Shaping a minibinder for a strand edge of KaiB

The edge of a β-strand poses an awkward chemical problem. Its backbone offers hydrogen bonds only to a partner that lines up precisely, while the surrounding side chains, here a mixture of greasy and charged groups, each need suitable company. The site in question belongs to KaiB, a circadian clock protein from Actinomycetes, and the partner is a 63-residue minibinder. All structures and effects on binding described here are computed, not measured.

The target sequence is: MTDYAFRLFVAGQSERSSAAESNLRALAETRLPGGYEMEVVDVVDRPGLAEEQRILATPTVVRLRPLPQLRVVGDLSDPPRVANALDLPGESQEFREEKEAGGA

The starting binder is: RERILSALYRDLRSLYLDYRDNGYTDRLRRRIEEIERKHSRDFDVKIGAVDGIMIYRIEPRPN

In silico complex, binder last:
């Protein structure tokens, strides 16, 4: 069992669904190397599951672990914004680069 | 029963559609606060909205 688990809800086989999945995987690989689980759920296939999981719209990412669960819905195209929304660990060099721009 | 959860979901969906269509307004901020307070007996609800995304966290209260 890993420390982080995500479930991505999408609607159908669209470029938007594929982009949402690709963006989330890249983000998780960057912030959580080797330490996450991820499941993609197409709500067209499982409409009852979306209601059970309290999904407001697609795409939605649910951070199942760690608790408390977080749910993020809307425009998932900007990785830093999604990372902040999911409260992912801020150990990337992006934070350090921004703070230390131009120097050591 | 879980009728209280369905009411929360319905409020959250309405809120998200308002956010999607109208952006972050003073009305939206007040609706967020109202929803958080309305459901506070049963859930610890936190809602945020920024840059086209809405974030929400729902924790059941201990019995």

The binder pairs its second strand with the KaiB strand running from Leu70 to Val73, and rests its first helix against the target loop around Leu56. Each trial mutates the best design so far, the incumbent, and is compared with it. Residues belong to the binder unless identified as the target's or KaiB's.

What does Arg13→Val do in the first helix? It brings a large predicted loss. Arg13 hydrogen bonds to the backbone of KaiB's Leu56, which valine's short hydrocarbon side chain cannot do. The variant has no reliable bound structure, so the missing bond is a likely cause and no more.

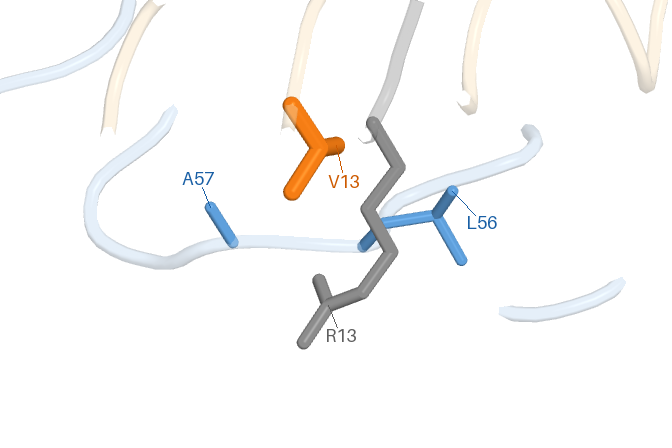
Arg13→Val beside target Leu56 and Ala57, with the old side chain gray, the new one orange and target residues blue. Each close-up shows one of several predicted models, with close polar atoms joined by dashes; the description keeps to bonds found in a majority of the models.

How do Val50→Asp, Ile53→Tyr and Arg57→Lys fare together? Predicted affinity decreases. In the incumbent's strands, Val50 grazes target Arg81, Ile53 nestles among target Val72, Gly74, Asp75 and Arg81, and Arg57 lies on target Pro68 and Leu70. Tyrosine may crowd position 53, but the variant's placement is uncertain and no single mutation can be blamed.

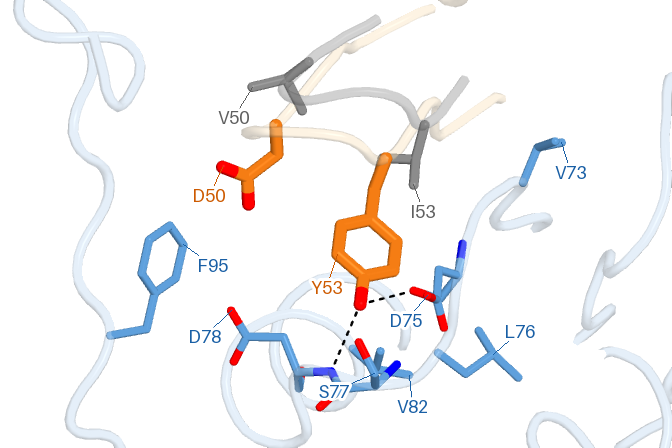
Ile53→Tyr and Val50→Asp, with target residues including Asp75, Asp78 and Val82.

What about Tyr16→Val with Tyr56→Phe and Arg57→Trp? Predicted affinity is far lower. Before the change, Tyr16 reaches from the helix to KaiB's Ala57, Val73 and Gly74, while positions 56 and 57 line the paired strand. Both parts of the interface are altered at once, and no dependable complex emerges to show which suffers.

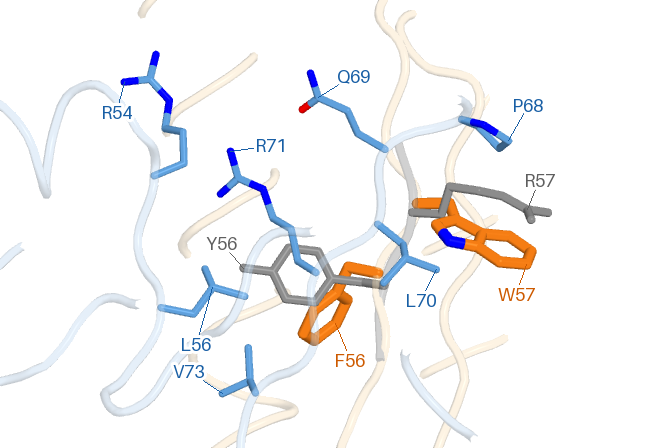
Tyr56→Phe and Arg57→Trp near target Leu56, Pro68, Leu70 and Arg71.

What follows from Tyr16→Arg, Ile55→Met and Glu59→Met? The set is predicted to be very damaging. Ile55 normally touches target Val72 and Ala85, and Glu59 just reaches target Pro68. Trading a ring and a branched side chain for flexible ones may loosen the packing, although the new contacts cannot be trusted.

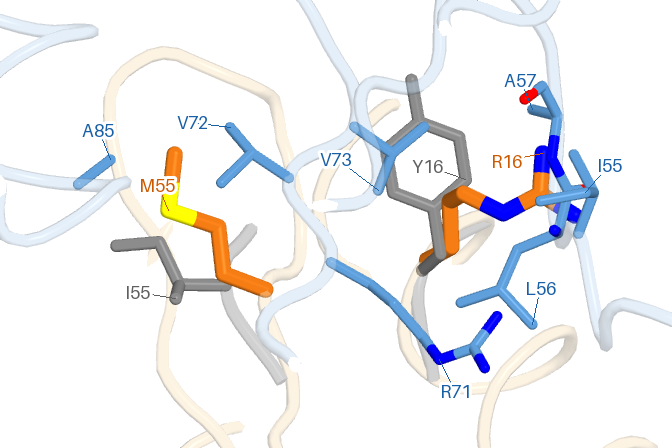
Tyr16→Arg and Ile55→Met overlaid on the incumbent's pose, near target Ala57, Val72, Val73 and Ala85.

Does Tyr16→Phe, which removes only a hydroxyl, make a difference? Yes, predicted affinity decreases sharply. Phenylalanine could in principle cover the same target residues, yet the variant cannot be placed with confidence. Tyr16 shows no hydrogen bond to KaiB, so its contacts do not explain the size of this loss.

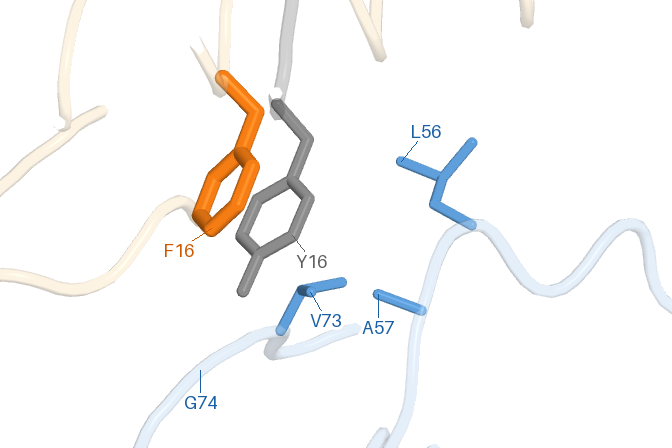
Tyr16→Phe beside target Leu56, Ala57, Val73 and Gly74.

And the same swap on the second strand, Tyr56→Phe? This is a predicted gain, and the variant becomes the incumbent. The hydrogen bond to the backbone of KaiB's Arg54 disappears, but the ring still lies against target Leu56, Arg71 and Val73, and the backbone still pairs with that Arg71. Elsewhere, Tyr9 picks up target Arg71 while Met54 stops packing against target Val73. Perhaps the hydroxyl's bond does not repay the cost of taking a polar group out of water.

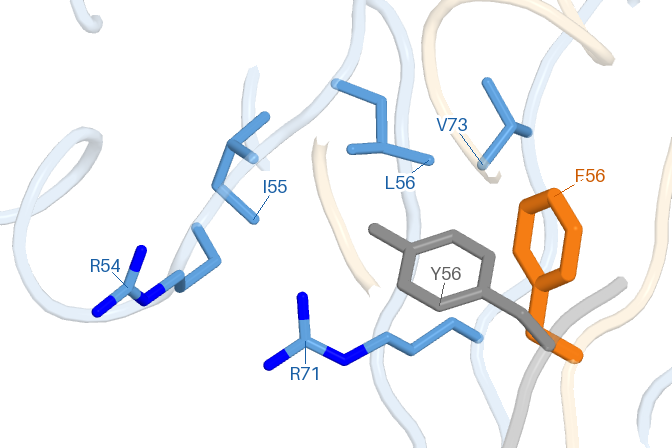
Tyr56→Phe among target Arg54, Leu56, Arg71 and Val73.

What if that position turns polar, with Phe56→Gln? A large predicted loss results, with no convincing bound arrangement. A flexible amide is probably a poor substitute for a flat ring against KaiB's Leu56, Val73 and the hydrocarbon stem of its Arg71.

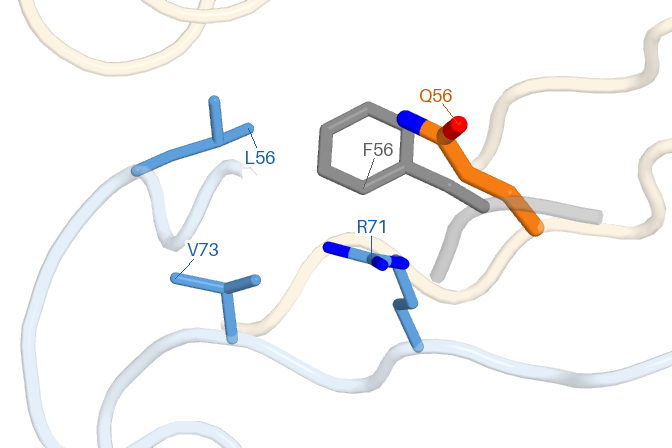
Phe56→Gln overlaid on the incumbent's pose, with target Leu56, Arg71 and Val73.

Next door, how does Arg57→Leu fare? Predicted affinity is lower. Leucine keeps the contacts with target Pro68 and Leu70, and the binder's Ile55 even gains one with that Leu70. Packing therefore does not account for the result; this position may prefer a long side chain with a charged tip.

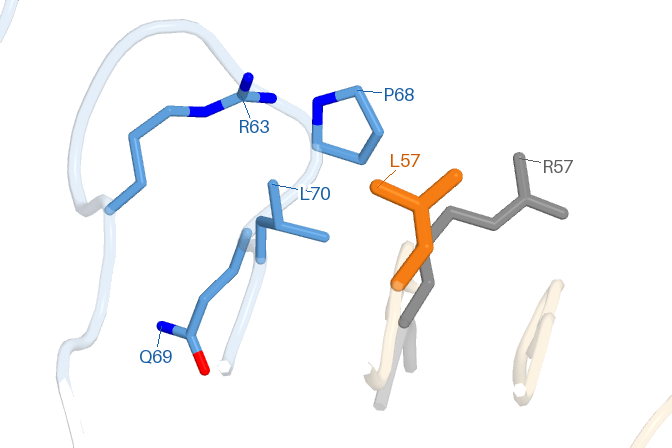
Arg57→Leu near target Arg63, Pro68, Gln69 and Leu70.

What comes of Leu5→Tyr, Tyr9→Gln and Ala49→Asn? Together they are predicted to be strongly damaging. Leu5 and Tyr9 both lean on KaiB's Arg54, with Tyr9 also covering its Leu56 and Arg71, whereas Ala49 has no lasting contact. That casts suspicion on the two helix mutations, but there is no reliable structure to confirm it.

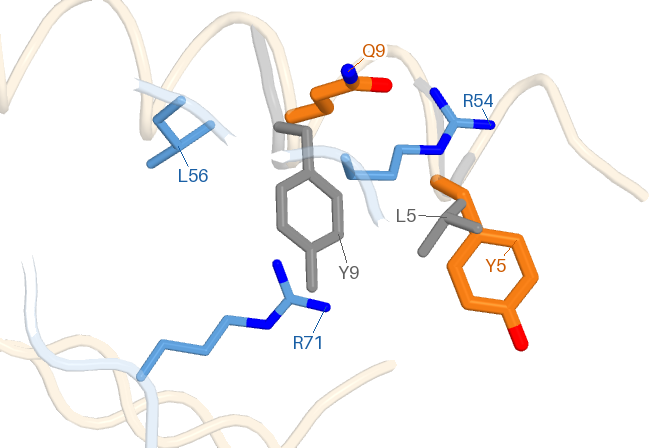
Tyr9→Gln and Leu5→Tyr overlaid on the incumbent's pose, beside target Arg54, Leu56 and Arg71.

How does the interface respond to Ile53→Phe? Predicted affinity decreases steeply. The ring keeps isoleucine's neighbors and adds target Leu76, Val82 and Ala85, but the backbone hydrogen bond between Gly52 and target Asp75 is lost. The extra bulk plausibly levers the adjoining loop out of position, a reminder that touching more residues need not mean fitting better.

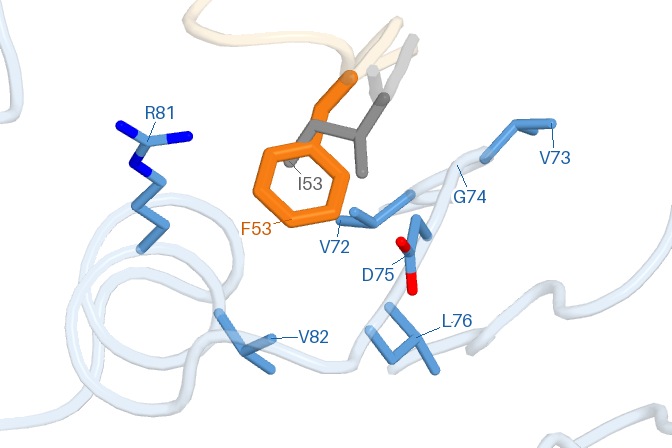
Ile53→Phe among target residues including Val72, Asp75, Leu76 and Arg81.

What happens with Arg13→Ile, Ala49→Asn and Ile53→Leu? The predicted loss is large, and the binding geometry is unresolved. Isoleucine cannot make Arg13's bond to the target backbone, and leucine moves the branch point of a closely surrounded side chain. Either could matter, and the trial isolates neither.

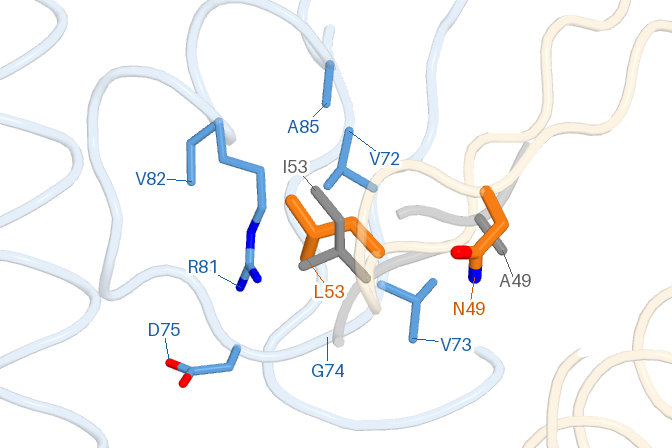
Ile53→Leu and Ala49→Asn, with target residues including Val72, Asp75 and Arg81.

What does an aromatic ring do in the helix, as Arg13→Phe? It lowers predicted affinity. Phenylalanine rests against KaiB's Leu56 instead of bonding to its backbone. Tyr9 gains a hydrogen bond to target Arg71, while Leu5 loses touch with target Arg54. The new contacts seem to compensate only partly for the old ones.

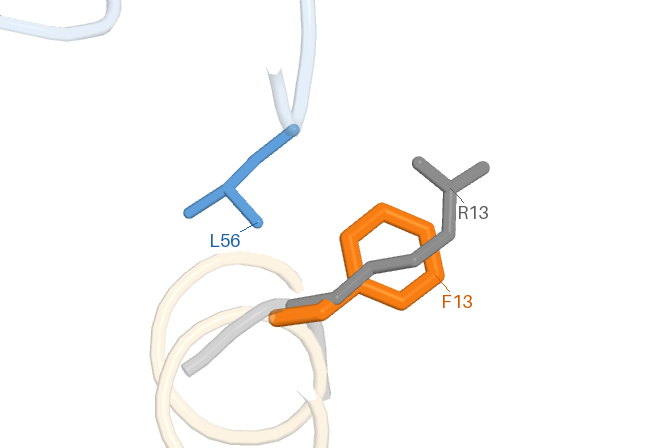
Arg13→Phe beside target Leu56.

How much does Arg57→Lys matter on its own? It is predicted to be tolerated, with essentially no change, and the incumbent keeps its arginine. Lysine lies on the same target residues, Pro68 and Leu70. Set beside the leucine result, this suggests that length or positive charge counts for more than arginine's particular head group.

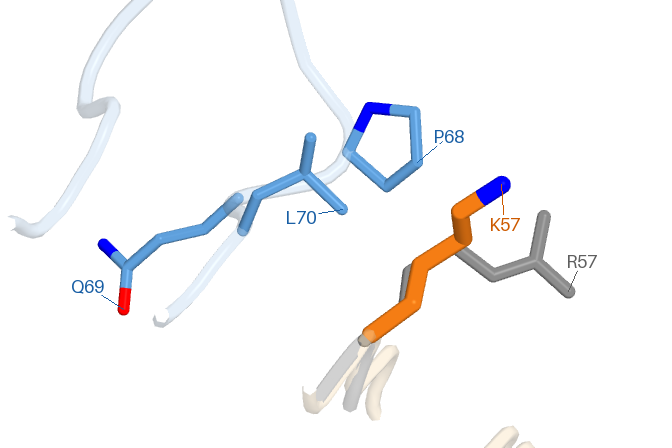
Arg57→Lys with target Pro68, Gln69 and Leu70.

Where do Ser6→Tyr, Leu12→Phe and Ala49→Thr lead? Predicted affinity is much lower. In the incumbent, Ser6 hydrogen bonds to target Arg54 and Leu12 brushes target Leu56. Two added rings might keep the helix from seating, though without a trustworthy complex that remains a guess.

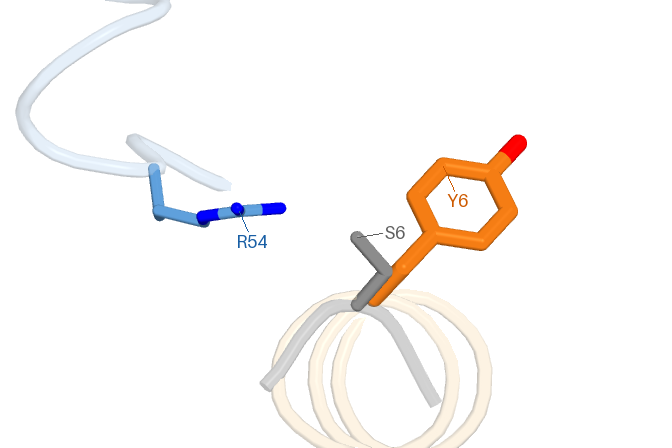
Ser6→Tyr overlaid on the incumbent's pose, next to target Arg54.

What is the effect of Ile55→Phe in the paired strand? It causes a large predicted loss. The ring still meets KaiB's Val72 and Ala85, but Tyr16 leaves target Gly74 and Gly52 loses its backbone bond to target Asp75. In this design, accommodating phenylalanine appears to disturb the fit farther along the interface.

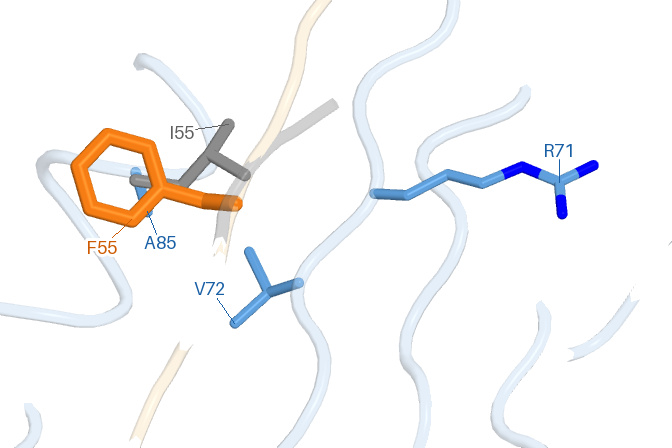
Ile55→Phe near target Arg71, Val72 and Ala85.

In the loop between the strands, what does Asp51→Gly do? Predicted affinity increases, and the mutation joins Phe56 in the incumbent. Asp51 forms a salt bridge with KaiB's Arg81 in the starting design, but by this stage only leans against it. Glycine makes a hydrogen bond to that arginine through its backbone, perhaps because having no side chain frees the loop to turn differently.

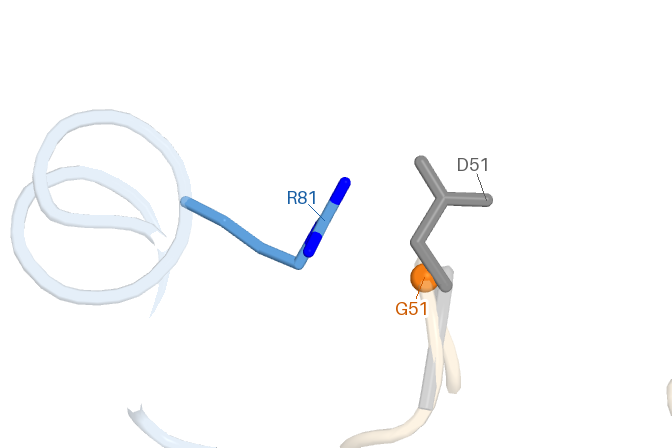
Asp51→Gly beside target Arg81.

Does trimming one carbon with Ile58→Val register? It does, as a predicted loss. Isoleucine only skims target Gln69, and valine has no persistent contact. So faint a touch is a thin explanation, and the mutation may also affect the binder's own packing.

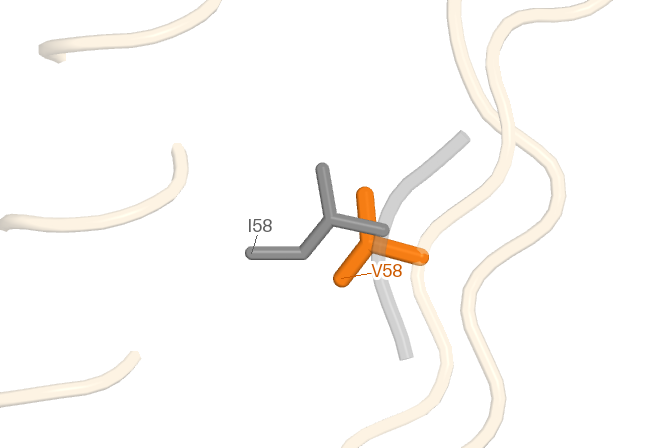
Ile58→Val, with no target residue close enough to be drawn.

How do Leu28→Val, Ile55→Tyr and Glu59→Ile fare as a set? They are predicted to be highly advantageous, and all three enter the incumbent. Tyr55 keeps the contacts with target Val72 and Ala85 and extends to target Glu98. Ile59 puts a nonpolar side chain where glutamate meets target Pro68, while position 28, in the second helix, has no steady contact before or after. Some packing is lost: Tyr9 with target Arg71, Phe56 with target Val73, and Arg57 with target Pro68. Tyrosine's polar tip and isoleucine's match to proline are both plausible contributors, but neither is tested alone, and the phenylalanine result argues against crediting a ring as such.

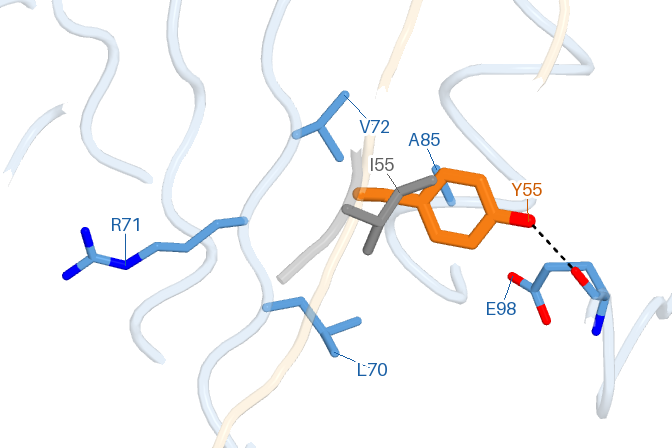
Ile55→Tyr among target Leu70, Arg71, Val72, Ala85 and Glu98.

What does Tyr16→Val do by itself in this background? Predicted affinity is lower, so tyrosine stays. Valine touches KaiB's Leu56 in place of its Ala57 and Val73, and Arg57 regains target Pro68. The smaller side chain seems unable to span the target's loop and strand as tyrosine does.

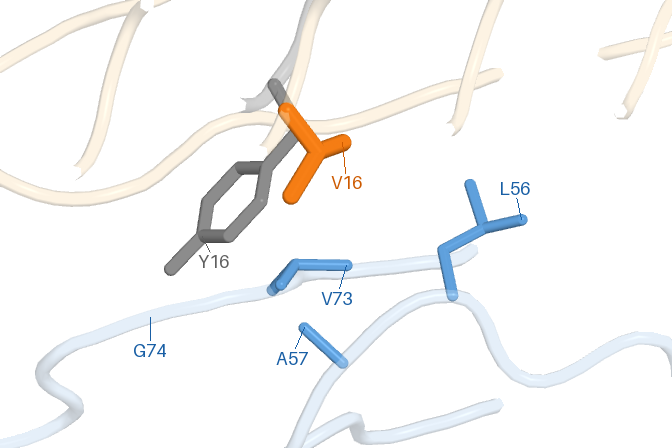
Tyr16→Val near target Leu56, Ala57, Val73 and Gly74.

The best design overall carries Leu28→Val, Asp51→Gly, Ile55→Tyr, Tyr56→Phe and Glu59→Ile, and its predicted affinity is far higher than that of the start, with a confidently modelled interface.

Its sequence is: RERILSALYRDLRSLYLDYRDNGYTDRVRRRIEEIERKHSRDFDVKIGAVGGIMYFRIIPRPN

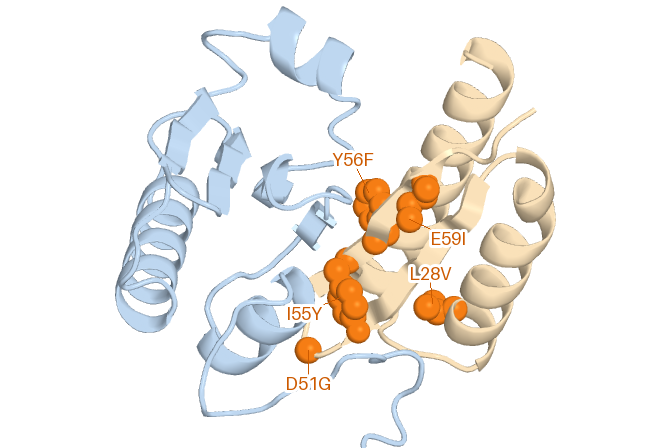
The final complex, with KaiB pale blue, the binder pale orange and side chains that differ from the start as orange spheres.

What the predictions favor against KaiB is a well-aligned backbone, with Gly52, Met54 and Phe56 bonding to target Asp75, Val73 and Arg71, respectively. Along that stretch they prefer glycine at 51, isoleucine at 53, a nonpolar ring at 56, a long positive side chain at 57 and isoleucine over valine at 58. Tyrosine at 55 and isoleucine at 59 are favored as a package with Val28.

On the helix, the predictions favor arginine at 13 to bond with the target backbone and tyrosine at 16 to bridge loop and strand, with Leu5, Ser6 and Tyr9 kept around target Arg54. They argue against hydrophobic replacements at 13 or 57, phenylalanine or valine at 16, and glutamine at 56. They also disfavor phenylalanine at 53 or 55, where the ring keeps its local contacts but the backbone bond to KaiB's Asp75 is lost.